Antibody Fv variants against a CYTH domain-containing protein

The target was a CYTH domain-containing protein from Actinomycetes: MTREIEVKYRVRDLAALEAALLHRGVRLSPPAHQDDQAYAEQGWTYGQSKLGVTFARLRTQQGRHLFTVKRPLDNAMACFEHETEVTDRAEMHSAIVAMGFYPTVRIVKTRRTSTLKNMTICVDEVEHAGSFVEIERTVHGDENGLAVQEELHAFACSLGLDLERTTETYDSLVRAT

The starting Fv, with heavy (HC) and light (LC) chains each numbered sequentially, was: VH: QVQLQESGPGLVKPSETLSLTCTVSGFSISDLDWHWVRQAPGKGLEWLGVITSSGKTYYNTPFTSRLTISVDTSKNQFSLKLSSVTAADTAVYYCAREQSSAFDHWGQGTLVTVSS VL: EIVLTQSPDFQSVTPKEKVTITCRASQSVNRKLHWYQQKPDQSPKLLIKHATSLESGIPSRFSGSGSGTDFTLTINSLEAEDAATYYCQQHHSKPLTFGQGTKLEIK

Structure prediction before any mutation:
Amino acid sequence: MTREIEVKYRVRDLAALEAALLHRGVRLSPPAHQDDQAYAEQGWTYGQSKLGVTFARLRTQQGRHLFTVKRPLDNAMACFEHETEVTDRAEMHSAIVAMGFYPTVRIVKTRRTSTLKNMTICVDEVEHAGSFVEIERTVHGDENGLAVQEELHAFACSLGLDLERTTETYDSLVRAT
Amino acid sequence: QVQLQESGPGLVKPSETLSLTCTVSGFSISDLDWHWVRQAPGKGLEWLGVITSSGKTYYNTPFTSRLTISVDTSKNQFSLKLSSVTAADTAVYYCAREQSSAFDHWGQGTLVTVSS
Amino acid sequence: EIVLTQSPDFQSVTPKEKVTITCRASQSVNRKLHWYQQKPDQSPKLLIKHATSLESGIPSRFSGSGSGTDFTLTINSLEAEDAATYYCQQHHSKPLTFGQGTKLEIK
Repeated sequence: MTREIEVKYRVRDLAALEAALLHRGVRLSPPAHQDDQAYAEQGWTYGQSKLGVTFARLRTQQGRHLFTVKRPLDNAMACFEHETEVTDRAEMHSAIVAMGFYPTVRIVKTRRTSTLKNMTICVDEVEHAGSFVEIERTVHGDENGLAVQEELHAFACSLGLDLERTTETYDSLVRAT
Repeated sequence: QVQLQESGPGLVKPSETLSLTCTVSGFSISDLDWHWVRQAPGKGLEWLGVITSSGKTYYNTPFTSRLTISVDTSKNQFSLKLSSVTAADTAVYYCAREQSSAFDHWGQGTLVTVSS
Repeated sequence: EIVLTQSPDFQSVTPKEKVTITCRASQSVNRKLHWYQQKPDQSPKLLIKHATSLESGIPSRFSGSGSGTDFTLTINSLEAEDAATYYCQQHHSKPLTFGQGTKLEIK
């Protein structure tokens, strides 16, 4: 099974991060704006189990609107998931609410990406939460995920920046503001 | 620019060993994972195996007893050896670079014909 | 082993038409599905990575959607140069597998 192993940091000085990456020969992609509205079934609230609960997302990116429905089925990775493009975000939002969902968090971010060796680097500016860098690597077979995270963390430390490591999702980070 | 180029004999006799080398330029082979993929004439793509940046190898199930992938970091090359070949091994052989799980660079491909 | 089934196997299309190609996985591959274009006598070329992400240098008329088991490659306004065979490929679990291919020809 191939897996993505990642580490995430809050970035206090975005310009310093960009300069450090450029010094390593890393050029970030043009920014991509993303506007996500999350939804949950009526009756679910944060802190409750997500198993068997249907969640929806309406994402706008580069002029495309994507509607996603997801239902976690168990803790072992089983998940019902479907996604399709829709033409009208406002009408789709109204339809989602009419089907018995309520809007939860809205996550608006601008993402720039690059690669360095076997790492993918994402620099995010998240409205109301700040700037972040995610560093991830694909692993094959039985590689130890914690050991790989420590290698990625060592790389982040080598940049010589004031980075604050976090394990929180953007959902949690945006809700905390 | 990253370039991959396959080289090796285009004709191999049945029961012998098919041996190919992929030469990588513009990128250090030790930094990523490298794959072999083949395509029989008129057929689809078939994954053969990978050698990771740490030197581990993983092979597609039908090939585990016949396939060896190795790396020579001093030459920036990785190689394929497929033993005990038959006519069914006739194909175009590609080397490919893995970046973020996708194959973003491919060699030009080399046709290997297994014939007496 | 995860089997990828593409539809259709072959399609003859007119320039400027919208073309849709589907890929169905025998079990969930999450978003670890990639699309390649292969022109005659050429190597495959990466078009879409992680189901929806357009590779740098690929025309914006190409797009991808889907997650889990059902995936779609769309060519919004077909150009003559898009005549090729298209493959989906999963990187969720070994062995890595490709769809059988979809051949597009220009009328």

All structures and outcomes below were predicted by a structural model, and none was verified by measurement.

The first mutant, HC L32->Y, outperformed the starting design in silico. In CDR-H1, leucine had rested against target N118 alone, whereas tyrosine lay against both K117 and N118. The broad ring probably covered this target loop better, although LC K94 lost its packing on target H140. This mutant became the parent sequence.

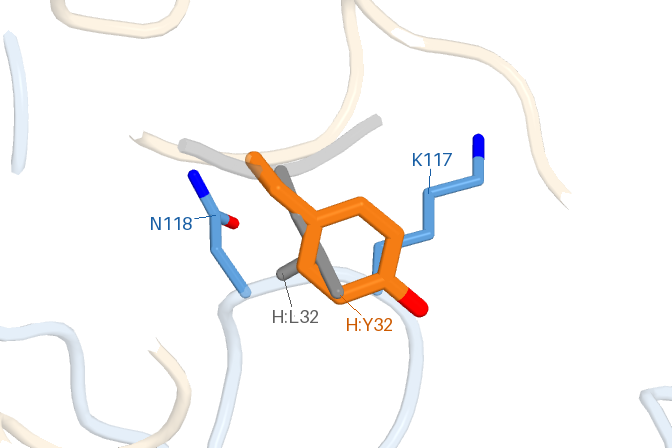
HC L32->Y is shown with the old side chain in gray, the new one in orange, and target K117 and N118 in blue. The close-ups each come from a single predicted structure, whose polar contacts are dashed; the text follows the consensus of the predictions, so the two can differ.

With HC S100->V, predicted affinity fell. The CDR-H3 serine had hydrogen bonded to T120 on a target strand, while valine only grazed it and its neighbors. The backbone bond from HC D31 to target N118 and the bond from LC G64 to target R64 also disappeared. The site seemed to favor a small hydroxyl over a branched hydrocarbon.

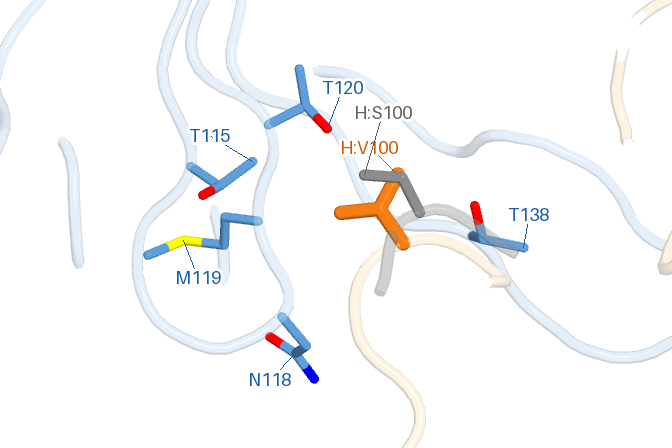
HC S100->V is shown with target T115, N118, M119, T120 and T138.

Next door, HC S101->L was inferior by the score. Serine had scarcely reached target T138, and leucine packed against both T138 and T2. Despite some gains around target H140, LC K32 and LC H92 lost hydrogen bonds to target T2, suggesting that the added bulk disturbed the light chain's hold there.

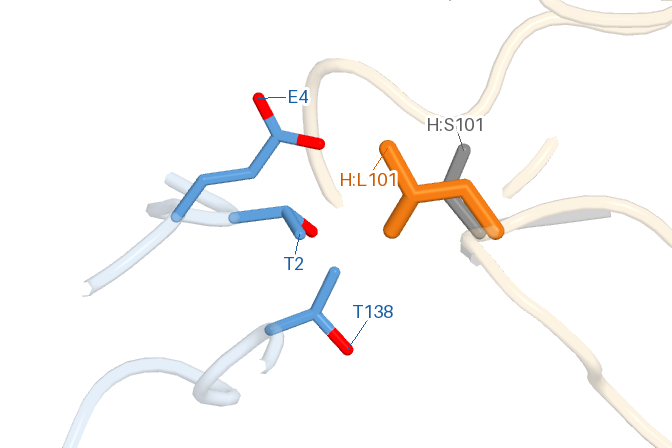
HC S101->L is shown with target T2, E4 and T138.

HC S53->A left predicted affinity about the same. The CDR-H2 serine had hydrogen bonded to target R137, and alanine made no consistent contact, so that bond apparently contributed little. The parent sequence kept serine.

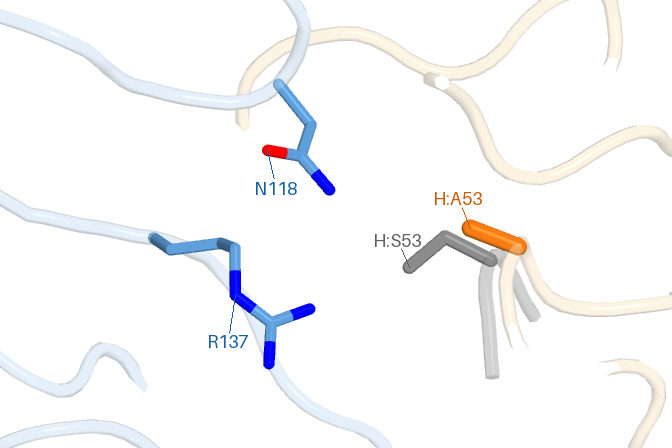
HC S53->A is shown with target N118 and R137.

The HC Y58->W mutant scored about level with the parent sequence and was not retained. Either ring at this CDR-H2 position lay against target H140, but tryptophan lacked tyrosine's hydrogen bond to target D142. The light chain both gained and lost contacts, and the changes may have balanced out.

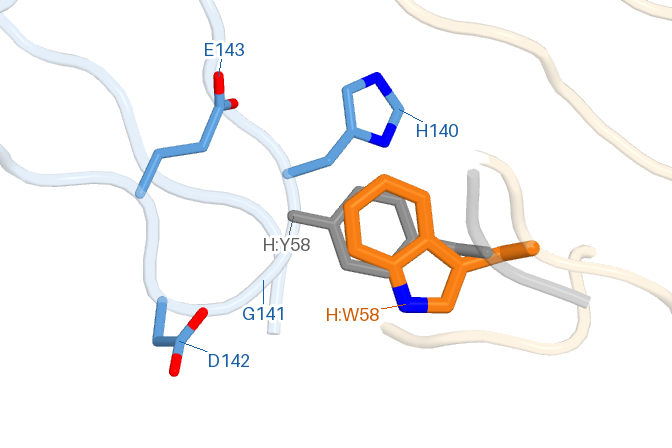
HC Y58->W is shown with target H140, G141, D142 and E143.

HC D31->Q made the modelled interaction much weaker. The CDR-H1 aspartate had packed against target K117 and shared a backbone hydrogen bond with N118. The mutant could not be placed reliably on the target, so no new contacts could be read. Losing a negative charge beside the lysine was one possible cause.

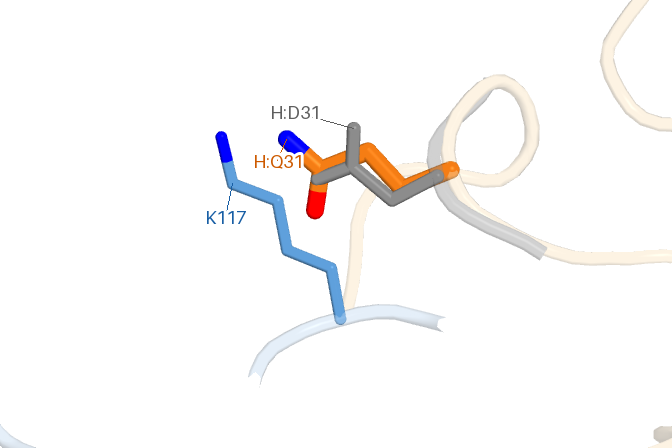
HC D31->Q is shown with target K117.

HC Y32->W underperformed by a wide margin in silico. Tyrosine had fitted against target K117 and N118, but with tryptophan the model found no dependable arrangement of the complex. The double ring may have been too large for the site.

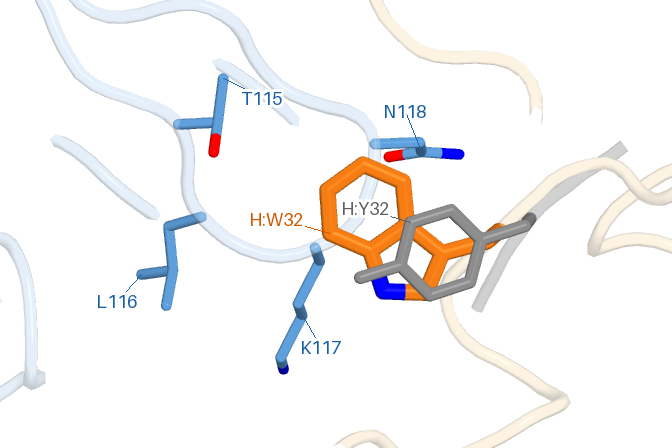
HC Y32->W is shown with target T115, L116, K117 and N118.

Predicted affinity fell with HC D31->E. Glutamate kept the packing against target K117 and even added a salt bridge to it, but the hydrogen bonding to target N118 no longer joined backbone to backbone. Since both longer side chains did worse than aspartate, a short one probably suited the spacing of the two loops. The retained charge might explain why glutamate cost less than glutamine.

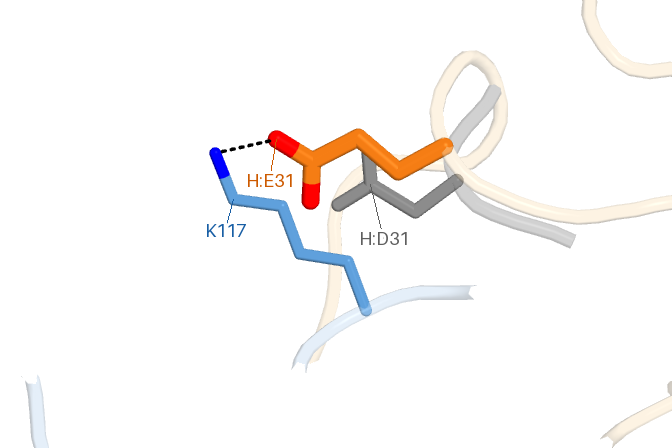
HC D31->E is shown with target K117.

HC Y32->F made little difference by the score. Phenylalanine covered target K117 and N118 as tyrosine had, implying that the single ring mattered more than its hydroxyl. Tyrosine stayed in the parent sequence.

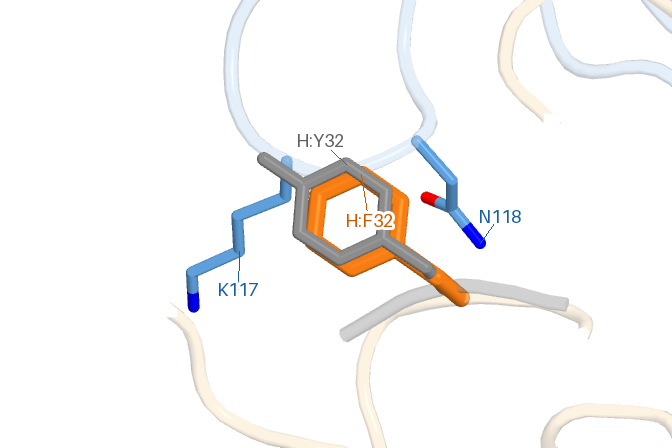
HC Y32->F is shown with target K117 and N118.

With LC K94->E, the modelled interaction got stronger. The CDR-L3 lysine had only brushed the target, whereas glutamate packed against target H140 and hydrogen bonded to it and to the backbone of G141. HC T52 also gained packing and a hydrogen bond with target E143, although HC D33 came close to that like charge. A carboxylate probably suited the hydrogen bond donors of this loop better than an amine did. The mutation was carried forward.

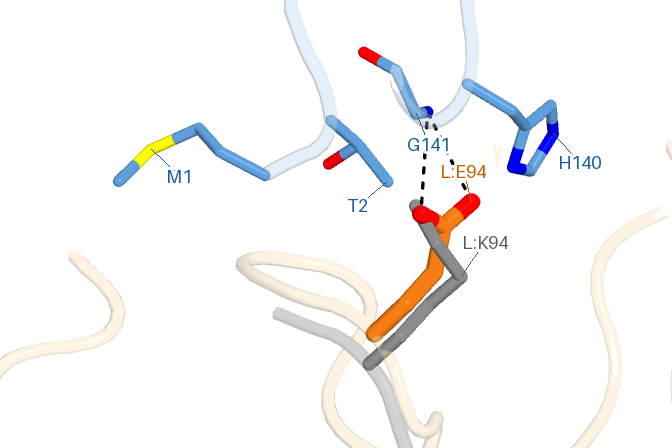
LC K94->E is shown with target M1, T2, H140 and G141.

LC N30->S was superior by the score and joined the parent sequence. Both asparagine and serine at this CDR-L1 position made only marginal contact with target E81, and LC H92 lost its packing against target M1. The contacts did not explain the gain.

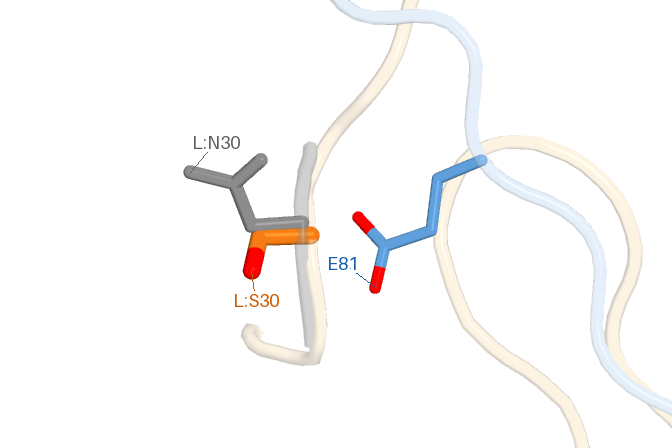
LC N30->S is shown with target E81.

The HC Y58->H mutant underperformed in silico. By now tyrosine packed against target H140, G141 and E143, with hydrogen bonds to the H140 and D142 backbones and the D142 side chain. Histidine hardly reached this loop, probably because it was too short. HC D33 gained a hydrogen bond to target H140, but salt bridges from HC K56 to target D142 and from LC K32 to target E4 were lost.

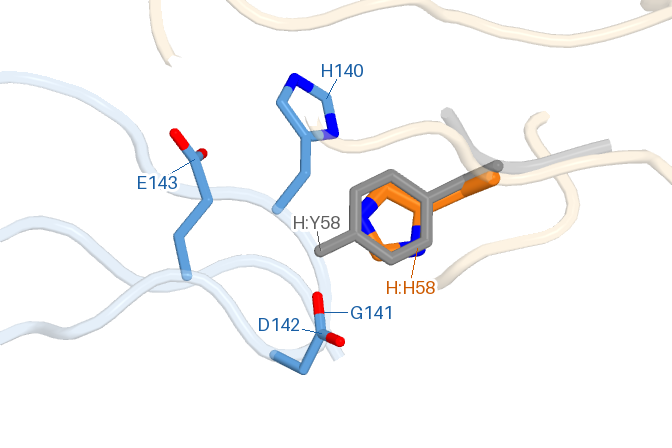
HC Y58->H is shown with target H140, G141, D142 and E143.

LC S28->I weakened the modelled interaction. Serine in CDR-L1 had skimmed target C79 and E81, and isoleucine settled against C79. Meanwhile LC K32 lost a hydrogen bond to target T2, and LC S93 lost its packing on target M1. The new hydrophobic contact apparently did not repay the losses at the target's N-terminus.

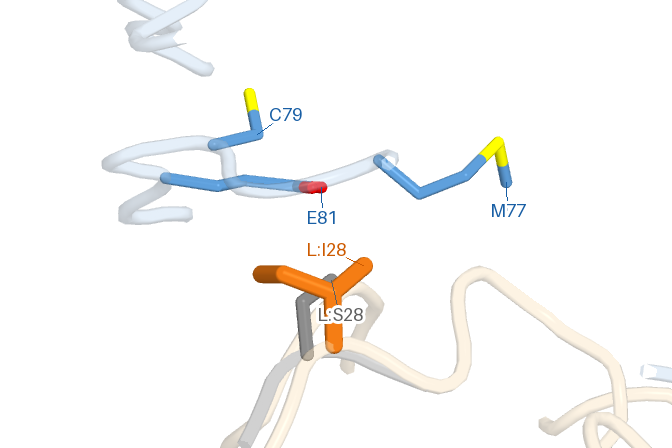
LC S28->I is shown with target M77, C79 and E81.

HC Y32->F, now made alongside LC E94 and LC S30, left predicted affinity essentially unchanged. The ring still lay against target K117 and N118, and LC K32 lost a hydrogen bond to target T2 at no evident cost. Tyrosine was again retained.

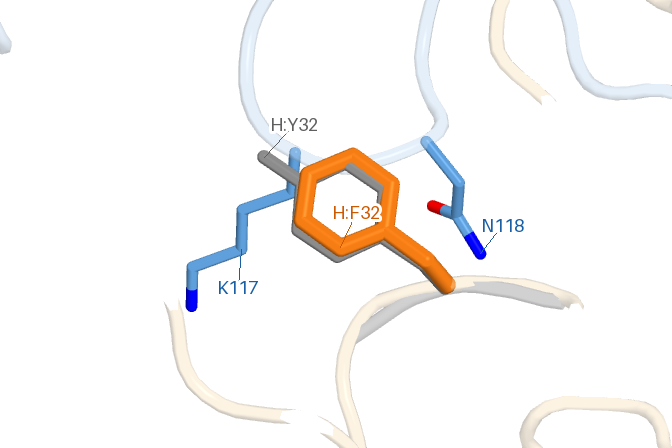
HC Y32->F is shown with target K117 and N118.

LC R31->H performed about as well as the parent sequence in silico and was not adopted. The CDR-L1 arginine had formed a salt bridge with target E83 while sitting near the positive charges of target R57 and R59. Histidine had no lasting contact, so giving up both attraction and repulsion may have been an even trade.

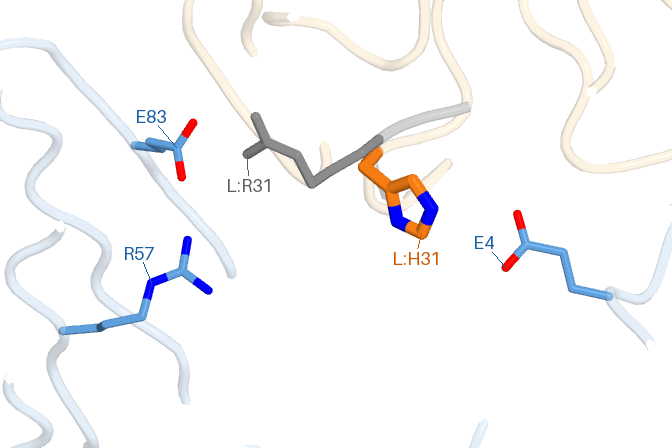
LC R31->H is shown with target E4, R57 and E83.

With HC Q99->Y, predicted affinity fell sharply. The CDR-H3 glutamine had packed against target T115 and hydrogen bonded to the K117 backbone, and tyrosine preserved only the packing. HC S100 also lost its bond to target T120, and LC S93 its packing on target M1. The rigid ring probably disrupted a close polar fit.

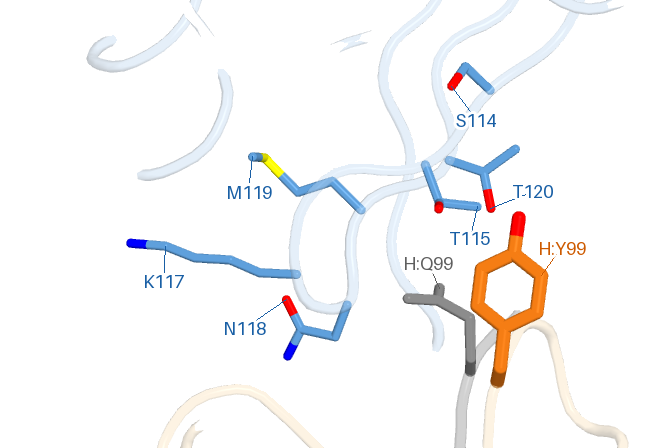
HC Q99->Y is shown with target S114, T115, K117, N118, M119 and T120.

The best design combined HC L32->Y / LC N30->S / LC K94->E. It was far superior to the start by the score, and its interface was predicted with confidence. Its sequence was: VH: QVQLQESGPGLVKPSETLSLTCTVSGFSISDYDWHWVRQAPGKGLEWLGVITSSGKTYYNTPFTSRLTISVDTSKNQFSLKLSSVTAADTAVYYCAREQSSAFDHWGQGTLVTVSS VL: EIVLTQSPDFQSVTPKEKVTITCRASQSVSRKLHWYQQKPDQSPKLLIKHATSLESGIPSRFSGSGSGTDFTLTINSLEAEDAATYYCQQHHSEPLTFGQGTKLEIK

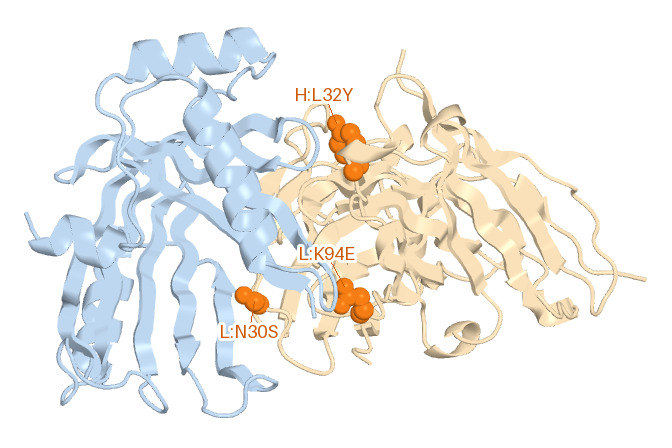
The final complex is shown with the target in pale blue, the binder in pale orange, and side chains that differ from the start as orange spheres.

At the target's K117 and N118 loop, the predictions favored a short acidic side chain at HC 31 and a single aromatic ring, tyrosine or phenylalanine, at HC 32. Nearby they favored the polar HC Q99 and HC S100, bonded to the target's K117 backbone and T120. The target loop from H140 to E143 was best served by glutamate at LC 94 and a large aromatic, tyrosine or tryptophan, at HC 58. LC K32 and CDR-L3 held the target's N-terminus, and serine was preferred to asparagine at LC 30 for no clear reason. HC 53 tolerated alanine, and LC 31 tolerated histidine.

The predictions argued against lengthening HC 31, tryptophan at HC 32, histidine at HC 58 and tyrosine at HC 99. They also disfavored hydrophobic replacements for the serines at HC 100, HC 101 and LC 28, where any added packing came with the loss of existing hydrogen bonds.